# Swapping residues in an antibody Fv against a DUF2508 family protein

The target was a DUF2508 family protein from Eubacteriales: MKIKDAAPVQDSRKQQLLEDIARTKSALDRAYSNFENVIDPDLIDSSIYELQSIQMRYRFLLRQASLLEESS

The starting Fv, numbered sequentially along each chain, was: VH: EVQLQQSGAELVKAGASVKLSCPASGLKLGIASLHWVKQRPEQGLEWIGRIIPSKGVRKFDPKFQGKATITADTSSNTAYLQLSSLTSEDTAVYYCAREHFFEFNYWGQGTTLTVSS VL: DIQMTQSSSSFSVSLGDRVTITCKATEDINGLIAWYQQKPGSAPRLLISGNFDRQTGVPSRFSGSGSGKDYTLSITSLQTEDVATYYCQQNDSPPPTFGGGTKLEIK

Co-folded model of the target and the binder:
Amino acid sequence: MKIKDAAPVQDSRKQQLLEDIARTKSALDRAYSNFENVIDPDLIDSSIYELQSIQMRYRFLLRQASLLEESS
Amino acid sequence: EVQLQQSGAELVKAGASVKLSCPASGLKLGIASLHWVKQRPEQGLEWIGRIIPSKGVRKFDPKFQGKATITADTSSNTAYLQLSSLTSEDTAVYYCAREHFFEFNYWGQGTTLTVSS
Amino acid sequence: DIQMTQSSSSFSVSLGDRVTITCKATEDINGLIAWYQQKPGSAPRLLISGNFDRQTGVPSRFSGSGSGKDYTLSITSLQTEDVATYYCQQNDSPPPTFGGGTKLEIK
Repeated sequence: MKIKDAAPVQDSRKQQLLEDIARTKSALDRAYSNFENVIDPDLIDSSIYELQSIQMRYRFLLRQASLLEESS
Repeated sequence: EVQLQQSGAELVKAGASVKLSCPASGLKLGIASLHWVKQRPEQGLEWIGRIIPSKGVRKFDPKFQGKATITADTSSNTAYLQLSSLTSEDTAVYYCAREHFFEFNYWGQGTTLTVSS
Repeated sequence: DIQMTQSSSSFSVSLGDRVTITCKATEDINGLIAWYQQKPGSAPRLLISGNFDRQTGVPSRFSGSGSGKDYTLSITSLQTEDVATYYCQQNDSPPPTFGGGTKLEIK
């Protein structure tokens, strides 16, 4: 007996996470581009915090994807 | 296009110091972390430490504290690794690498350091 | 520190083989593992980020799997250009740590 319908539900959740990961990677690339020439000390600090925030969101999304793989 | 063009091979006597360079092009050494990694055939890849060039903030693996110094010169867009009191254990290839999401997506070609007695 | 162990230091392989390379962590790393390919005379190349995110230009015959402490890199239909040393790296907890490497050699 083939399992046809269970796979689409798992694939949909994983697909959503993969899309969110891709968006987060694009956000990091844009942040590097936007902050490339920052000189002001406050803007340097702000830029570092923004990069770290994007990186933490990426780690969160990867952990969610990993948990999804474990439950299947 | 990002490139990390490391300095050439070094042959240095035990007890001396050496300073390896990692000029960058295609990106400014600024807010992104730049890392150094040591490779010996039998030991694999070992993380040495990193710097955030705009802040000068550094972090090292404890076993490299006192051995390694990491600096950066934003005006020349170059990072440096200095190794002191060289021994045969320091004979290795040294890579600089740029971090992207806690992984290393750009690597220099490596600098071979040979420490002679 | 989280230690990463690749139990096989080398494999003898044939072209077209399916090859699996294993990596075990001392603690749960929650899928936060990267895989690198290194050819002689060259720097490591990032292949897979986060256990499953294949980098641009990496062939689809490379894939990551596993969870918890146990992870694998699979290469289906091995090609001549895949002959290299492969390293895993955890990025769950600083400092980043690498496995000892697994070298593929043609029989």

All structures and binding effects described here were computed, not measured.

## Trial 1: I to R at heavy 52, G to S at light 50

The starting design, the first parent, received I to R at heavy position 52 and G to S at light position 50. The isoleucine had grazed target I48, and the glycine target L62. The swaps were predicted to reduce affinity greatly compared with the parent.

The variant could not be placed reliably on the target, so its contacts were unknown. A charge beside I48 or crowding near L62 may have been responsible. The parent was retained.

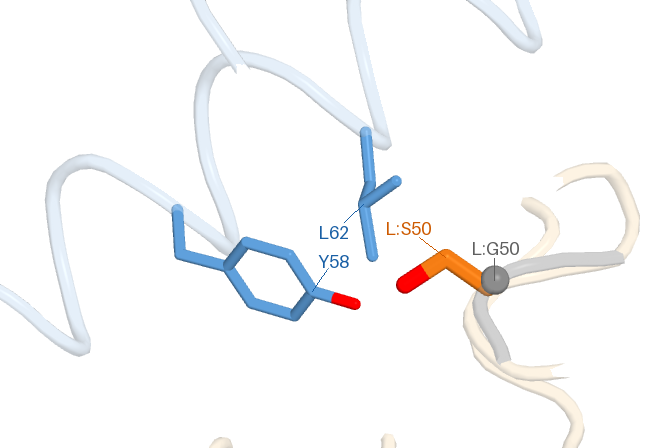
G to S at light 50 near target Y58 and L62, with the variant laid onto the parent's pose, the old residue gray, the new orange and the target's blue. Dashes in these pictures mark polar contacts in a single prediction; the discussion ignores those that don't recur across predictions.

## Trial 2: A to Y at heavy 32, F to T at heavy 101

Heavy A32 had rested against target Y32, while heavy F101 had spread across target T24, K25, L28, I54, Q55 and Y58. In the model, the swaps left the binder about as potent as the parent.

The new tyrosine still met target Y32, but the threonine reached only target L28 and Y58. Heavy H100 gained packing on target Y32 and a backbone hydrogen bond with target Q55, perhaps offsetting the lost ring. Neither swap was kept.

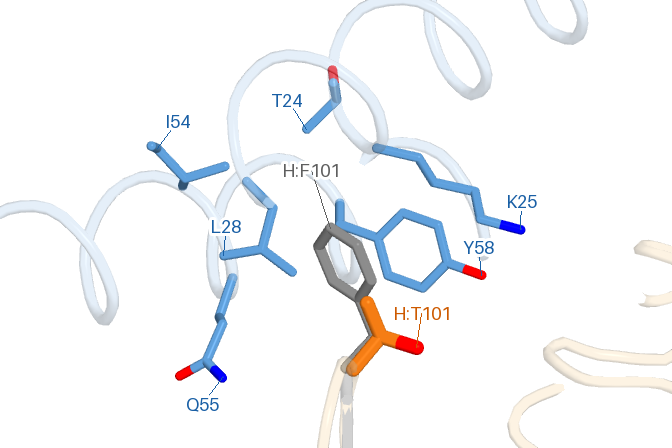
F to T at heavy 101, with target T24, K25, L28, I54, Q55 and Y58.

## Trial 3: S to L at heavy 54, R to L at heavy 98

Heavy S54 had lain against target I44, and heavy R98 against target Y32. With leucine at both positions, the computed verdict for binding was essentially no change.

Heavy L54 still met I44, a suitable nonpolar partner. Heavy L98 made no lasting contact, but heavy H100 settled against target Y32 and may have compensated. The parent stayed.

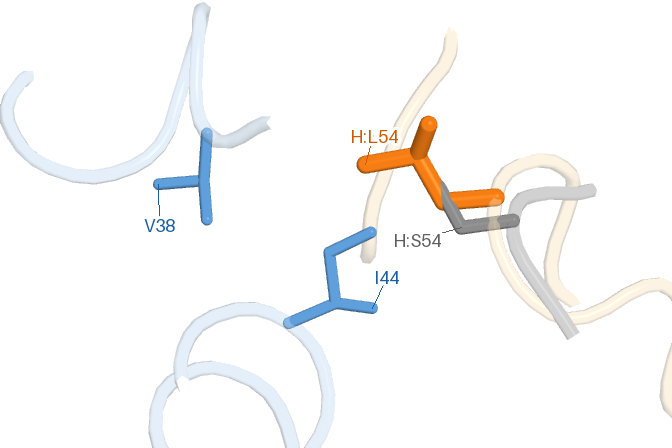
S to L at heavy 54, with target V38 and I44.

## Trial 4: G to S at light 31, D to Y at light 92

Light G31 had brushed target S66, and light D92 had held target R59 through a salt bridge and a backbone hydrogen bond. The swaps made the binder inferior to the parent in predicted binding.

The serine hydrogen-bonded to S66, while the tyrosine kept the backbone bond but lacked the charge for a salt bridge. Light F52 also lost its packing on target L18 and I21. These losses possibly outweighed the gain, and both swaps were dropped.

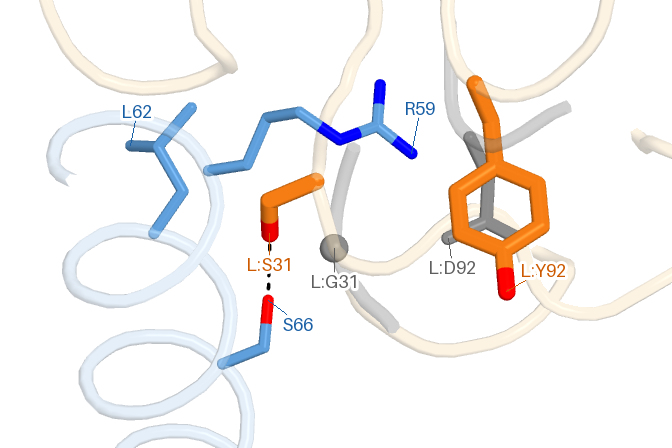
D to Y at light 92 and G to S at light 31, with target R59, L62 and S66.

## Trial 5: S to Y at heavy 33, N to G at light 30

Heavy S33 had made no stable contact, whereas light N30 had leaned on target R63 and formed a backbone hydrogen bond with target S66. Together the swaps were predicted to enhance affinity over the parent.

The tyrosine only skimmed target Q52, and the glycine R63 and S66. Elsewhere, heavy H100 moved its packing from target L28 to Y32, heavy F102 gained target Y58, and heavy F101 lost target T24 and Q55. These mixed changes did not clearly explain the result. The variant became the parent.

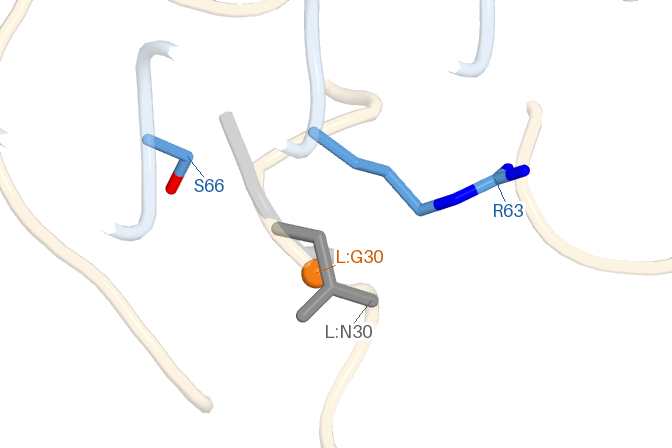
N to G at light 30, with target R63 and S66.

## Trial 6: R to K at heavy 98, G to L at light 31

In the new parent, heavy R98 both packed against and hydrogen-bonded to target Y32, and light G31 lightly touched target S66. The swaps were expected to render the binder less potent.

The lysine scarcely reached Y32. The leucine packed against target A65 and S66, but light S67 lost contact with target E70. Lysine preserved the charge without arginine's flat, hydrogen-bonding tip, although the added bulk at light 31 could equally have been the cause. Neither swap was kept.

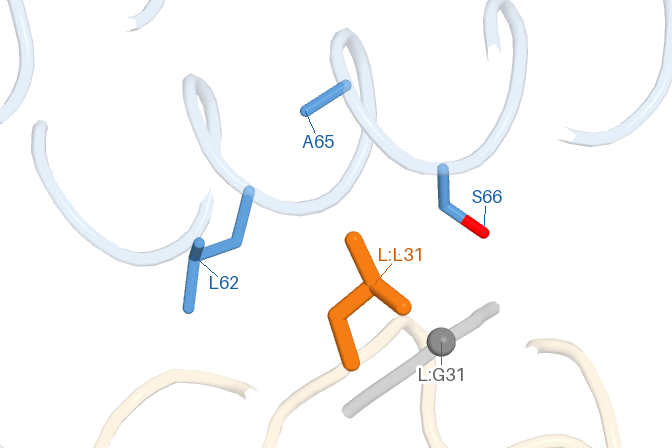
G to L at light 31, with target L62, A65 and S66.

## Trial 7: R to G at heavy 98, L to K at light 32

Heavy R98 had engaged target Y32, and light L32 had nestled against target L62 and R63. With glycine and lysine introduced, the predicted verdict for binding was severe impairment.

The glycine made no lasting contact. The lysine lay against target R59, bringing its positive charge close to both R59 and R63. Repulsion was a plausible cause, perhaps compounded by a looser heavy loop. The parent was retained.

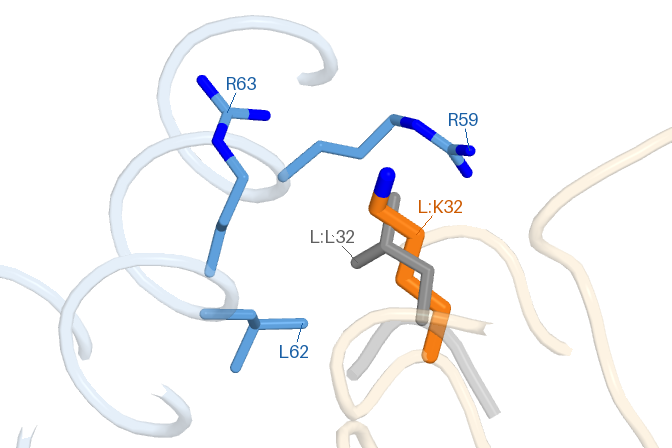
L to K at light 32, with target R59, L62 and R63.

## Trial 8: K to R at heavy 28, S to G at heavy 54

Heavy K28 had packed against target E36 and hydrogen-bonded to target N37, while heavy S54 had grazed target I44 and I48. In modelled binding, the variant was inferior to the parent.

The arginine stayed against E36 without the bond to N37, and the glycine had no steady partner. Either loss, or glycine's flexibility, might have mattered. The pair was set aside.

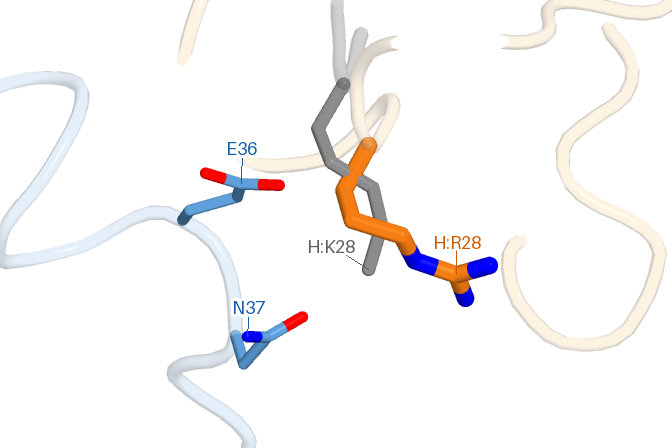
K to R at heavy 28, with target E36 and N37.

## Trial 9: S to D at heavy 54, L to F at light 32

Heavy S54 had sat at the edge of target I44 and I48, and light L32 against target L62 and R63. The swaps were predicted to reduce affinity sharply.

The aspartate found no partner, and heavy I52 lost its packing on I48. The phenylalanine met target R59 and R63 but not L62. A charge probably suited the isoleucine patch poorly, and the ring may have fitted less well than leucine. The parent stayed.

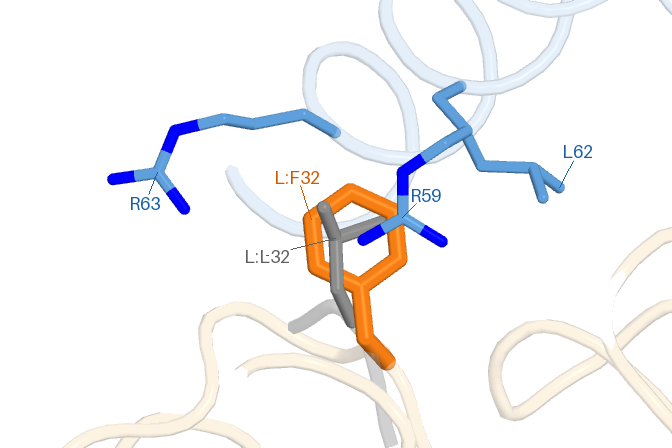
L to F at light 32, with target R59, L62 and R63.

## Trial 10: G to P at light 50, D to E at light 92

Light G50 had just reached target L62, and light D92 had a backbone hydrogen bond with target R59. By computation, the swaps rendered the binder less potent than the parent.

The glutamate kept that bond and added a salt bridge to R59, while the proline brushed target Y58 and L62. The added contacts did not explain the decline, though proline may have constrained a backbone better served by glycine. Both swaps were dropped.

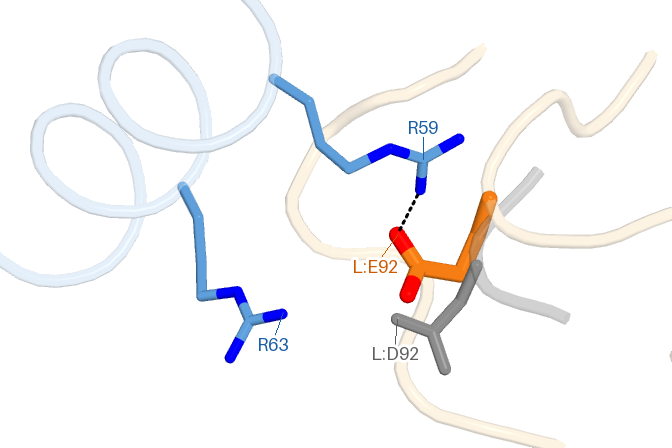
D to E at light 92, with target R59 and R63.

## Trial 11: L to R at light 32, F to T at light 52

Light L32 had packed against target L62 and R63, and light F52 against target A65. With both replaced, the computed verdict for binding was a large impairment.

No dependable arrangement of the complex emerged. The arginine presumably faced the same repulsion from target R59 and R63 as lysine had, while threonine offered much less nonpolar surface than the ring. The parent was retained.

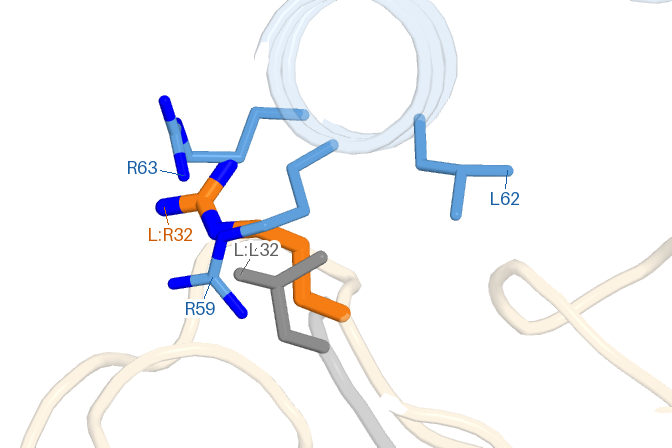
L to R at light 32, with the variant laid onto the parent's pose beside target R59, L62 and R63.

## Trial 12: A to V at heavy 32, H to L at heavy 100

Heavy A32 and H100 had both rested on target Y32. The histidine had also hydrogen-bonded to target D29 and made backbone hydrogen bonds with target Y32 and Q55. The swaps left the binder inferior to the parent in predicted binding.

The valine kept the contact with Y32, but the leucine packed only against target L28. Losing the histidine's polar network seemed the likelier cause, though the valine was not tested alone. Neither swap was kept.

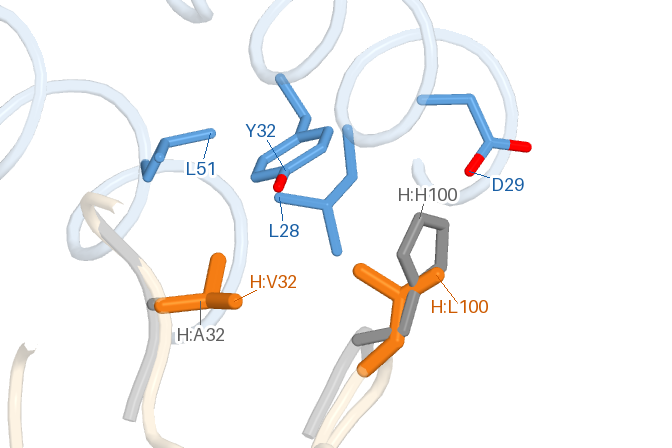
H to L at heavy 100 and A to V at heavy 32, with target L28, D29, Y32 and L51.

## Trial 13: Y to E at heavy 33, H to L at heavy 100

Heavy Y33 had skimmed target Q52, and heavy H100 had bonded to target D29, Y32 and Q55. The swaps were predicted to reduce affinity compared with the parent.

The glutamate made no stable contact, and the leucine again met only target L28. The repeated decline strengthened the case for histidine without isolating its effect. The parent stayed.

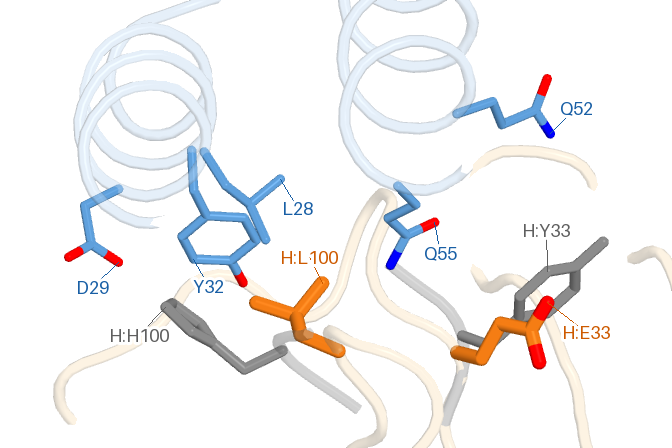
H to L at heavy 100 and Y to E at heavy 33, with target L28, D29, Y32, Q52 and Q55.

## Trial 14: Y to L at heavy 33, S to N at light 49

Heavy Y33 had made glancing contact with target Q52, as had light S49, a framework residue, with target Y58. The swaps were expected to render the binder less potent than the parent.

The leucine had no steady partner, while the asparagine hydrogen-bonded to Y58. The contacts offered little explanation, though the tyrosine may have helped by supporting neighbouring loops. Both swaps were dropped.

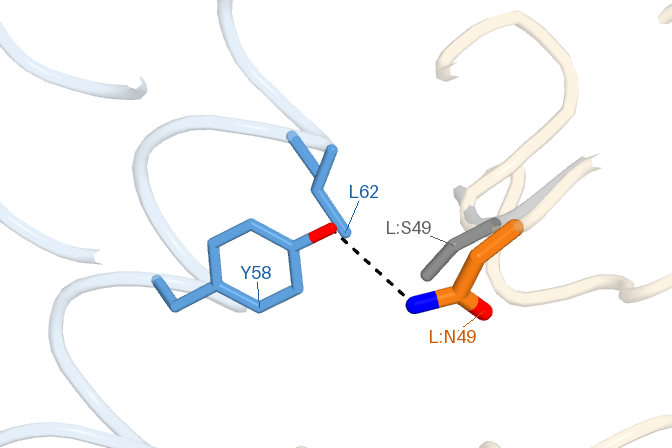
S to N at light 49, with target Y58 and L62.

## Trial 15: K to R at heavy 28, I to L at heavy 52

Heavy K28 had lain against target E36 and hydrogen-bonded to target N37, and heavy I52 had packed against target I48. With both swaps introduced, the predicted verdict for binding was improvement.

The arginine hydrogen-bonded to the backbone of target F35, E36 and V38 and packed against F35 and E36. The leucine kept I48, and heavy F101 regained target T24 and added a backbone hydrogen bond with target Q55. Arginine's several donors plausibly suited the exposed backbone at a helix end. It had made no such bonds in trial 8, however, so its value may have depended on the accompanying swap. Both were kept.

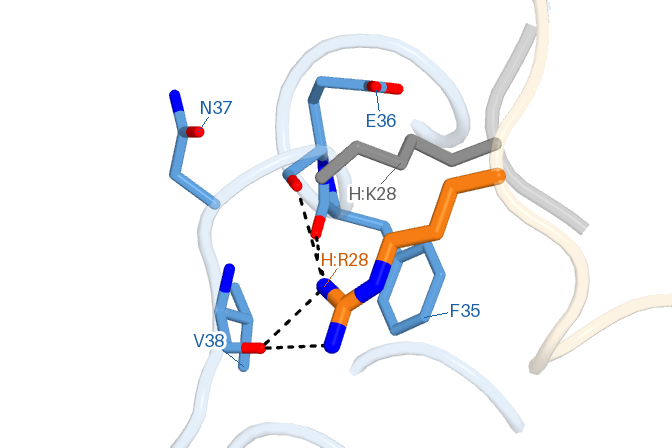
K to R at heavy 28, with target F35, E36, N37 and V38.

## The resulting design and what the target wants

The variant from trial 15 was the best overall and was predicted to bind far better than the start, with a confidently modelled interface. It carried K to R at heavy 28, S to Y at heavy 33, I to L at heavy 52 and N to G at light 30.

Its sequence was: VH: EVQLQQSGAELVKAGASVKLSCPASGLRLGIAYLHWVKQRPEQGLEWIGRILPSKGVRKFDPKFQGKATITADTSSNTAYLQLSSLTSEDTAVYYCAREHFFEFNYWGQGTTLTVSS VL: DIQMTQSSSSFSVSLGDRVTITCKATEDIGGLIAWYQQKPGSAPRLLISGNFDRQTGVPSRFSGSGSGKDYTLSITSLQTEDVATYYCQQNDSPPPTFGGGTKLEIK

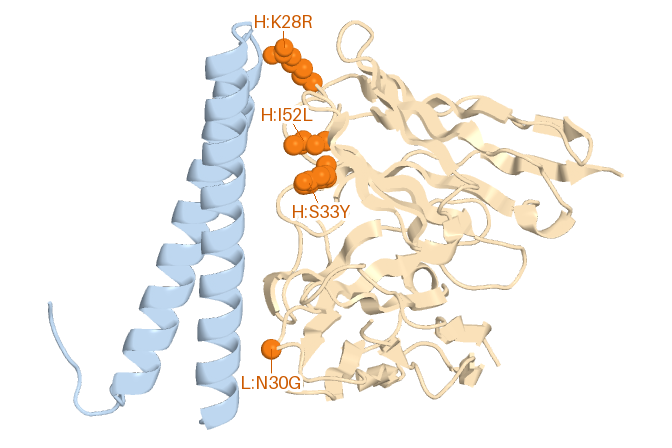
The whole final complex, with the target pale blue, the binder pale orange and the side chains that differ from the start as orange spheres.

The predictions favored nonpolar side chains along the target's helices. Heavy I31 covered target Y32, F35, S47, I48 and L51, with heavy L52 also on I48. Heavy F101 and F102 flanked target Y58, although threonine at 101 was tolerated in one pairing, and light L32 and F52 met target L62.

Polar contacts surrounded this packing. Heavy R28 bonded to the target's backbone, heavy H100 to target D29, heavy R98 to target Y32, and light N91 and D92 to target R59. Salt bridges joined heavy K55 to target D45, light D53 to target K25 and light D92 to target R63.

Because every swap came paired, preferences at single positions remained inferences. The predictions favored tyrosine at heavy 33, histidine at heavy 100, leucine at light 32 and glycine at light 30, 31 and 50. They weighed most heavily against designs with a positive charge or aromatic ring at light 32, beside target R59 and R63, or a charge at heavy 52 or 54, beside target I44 and I48.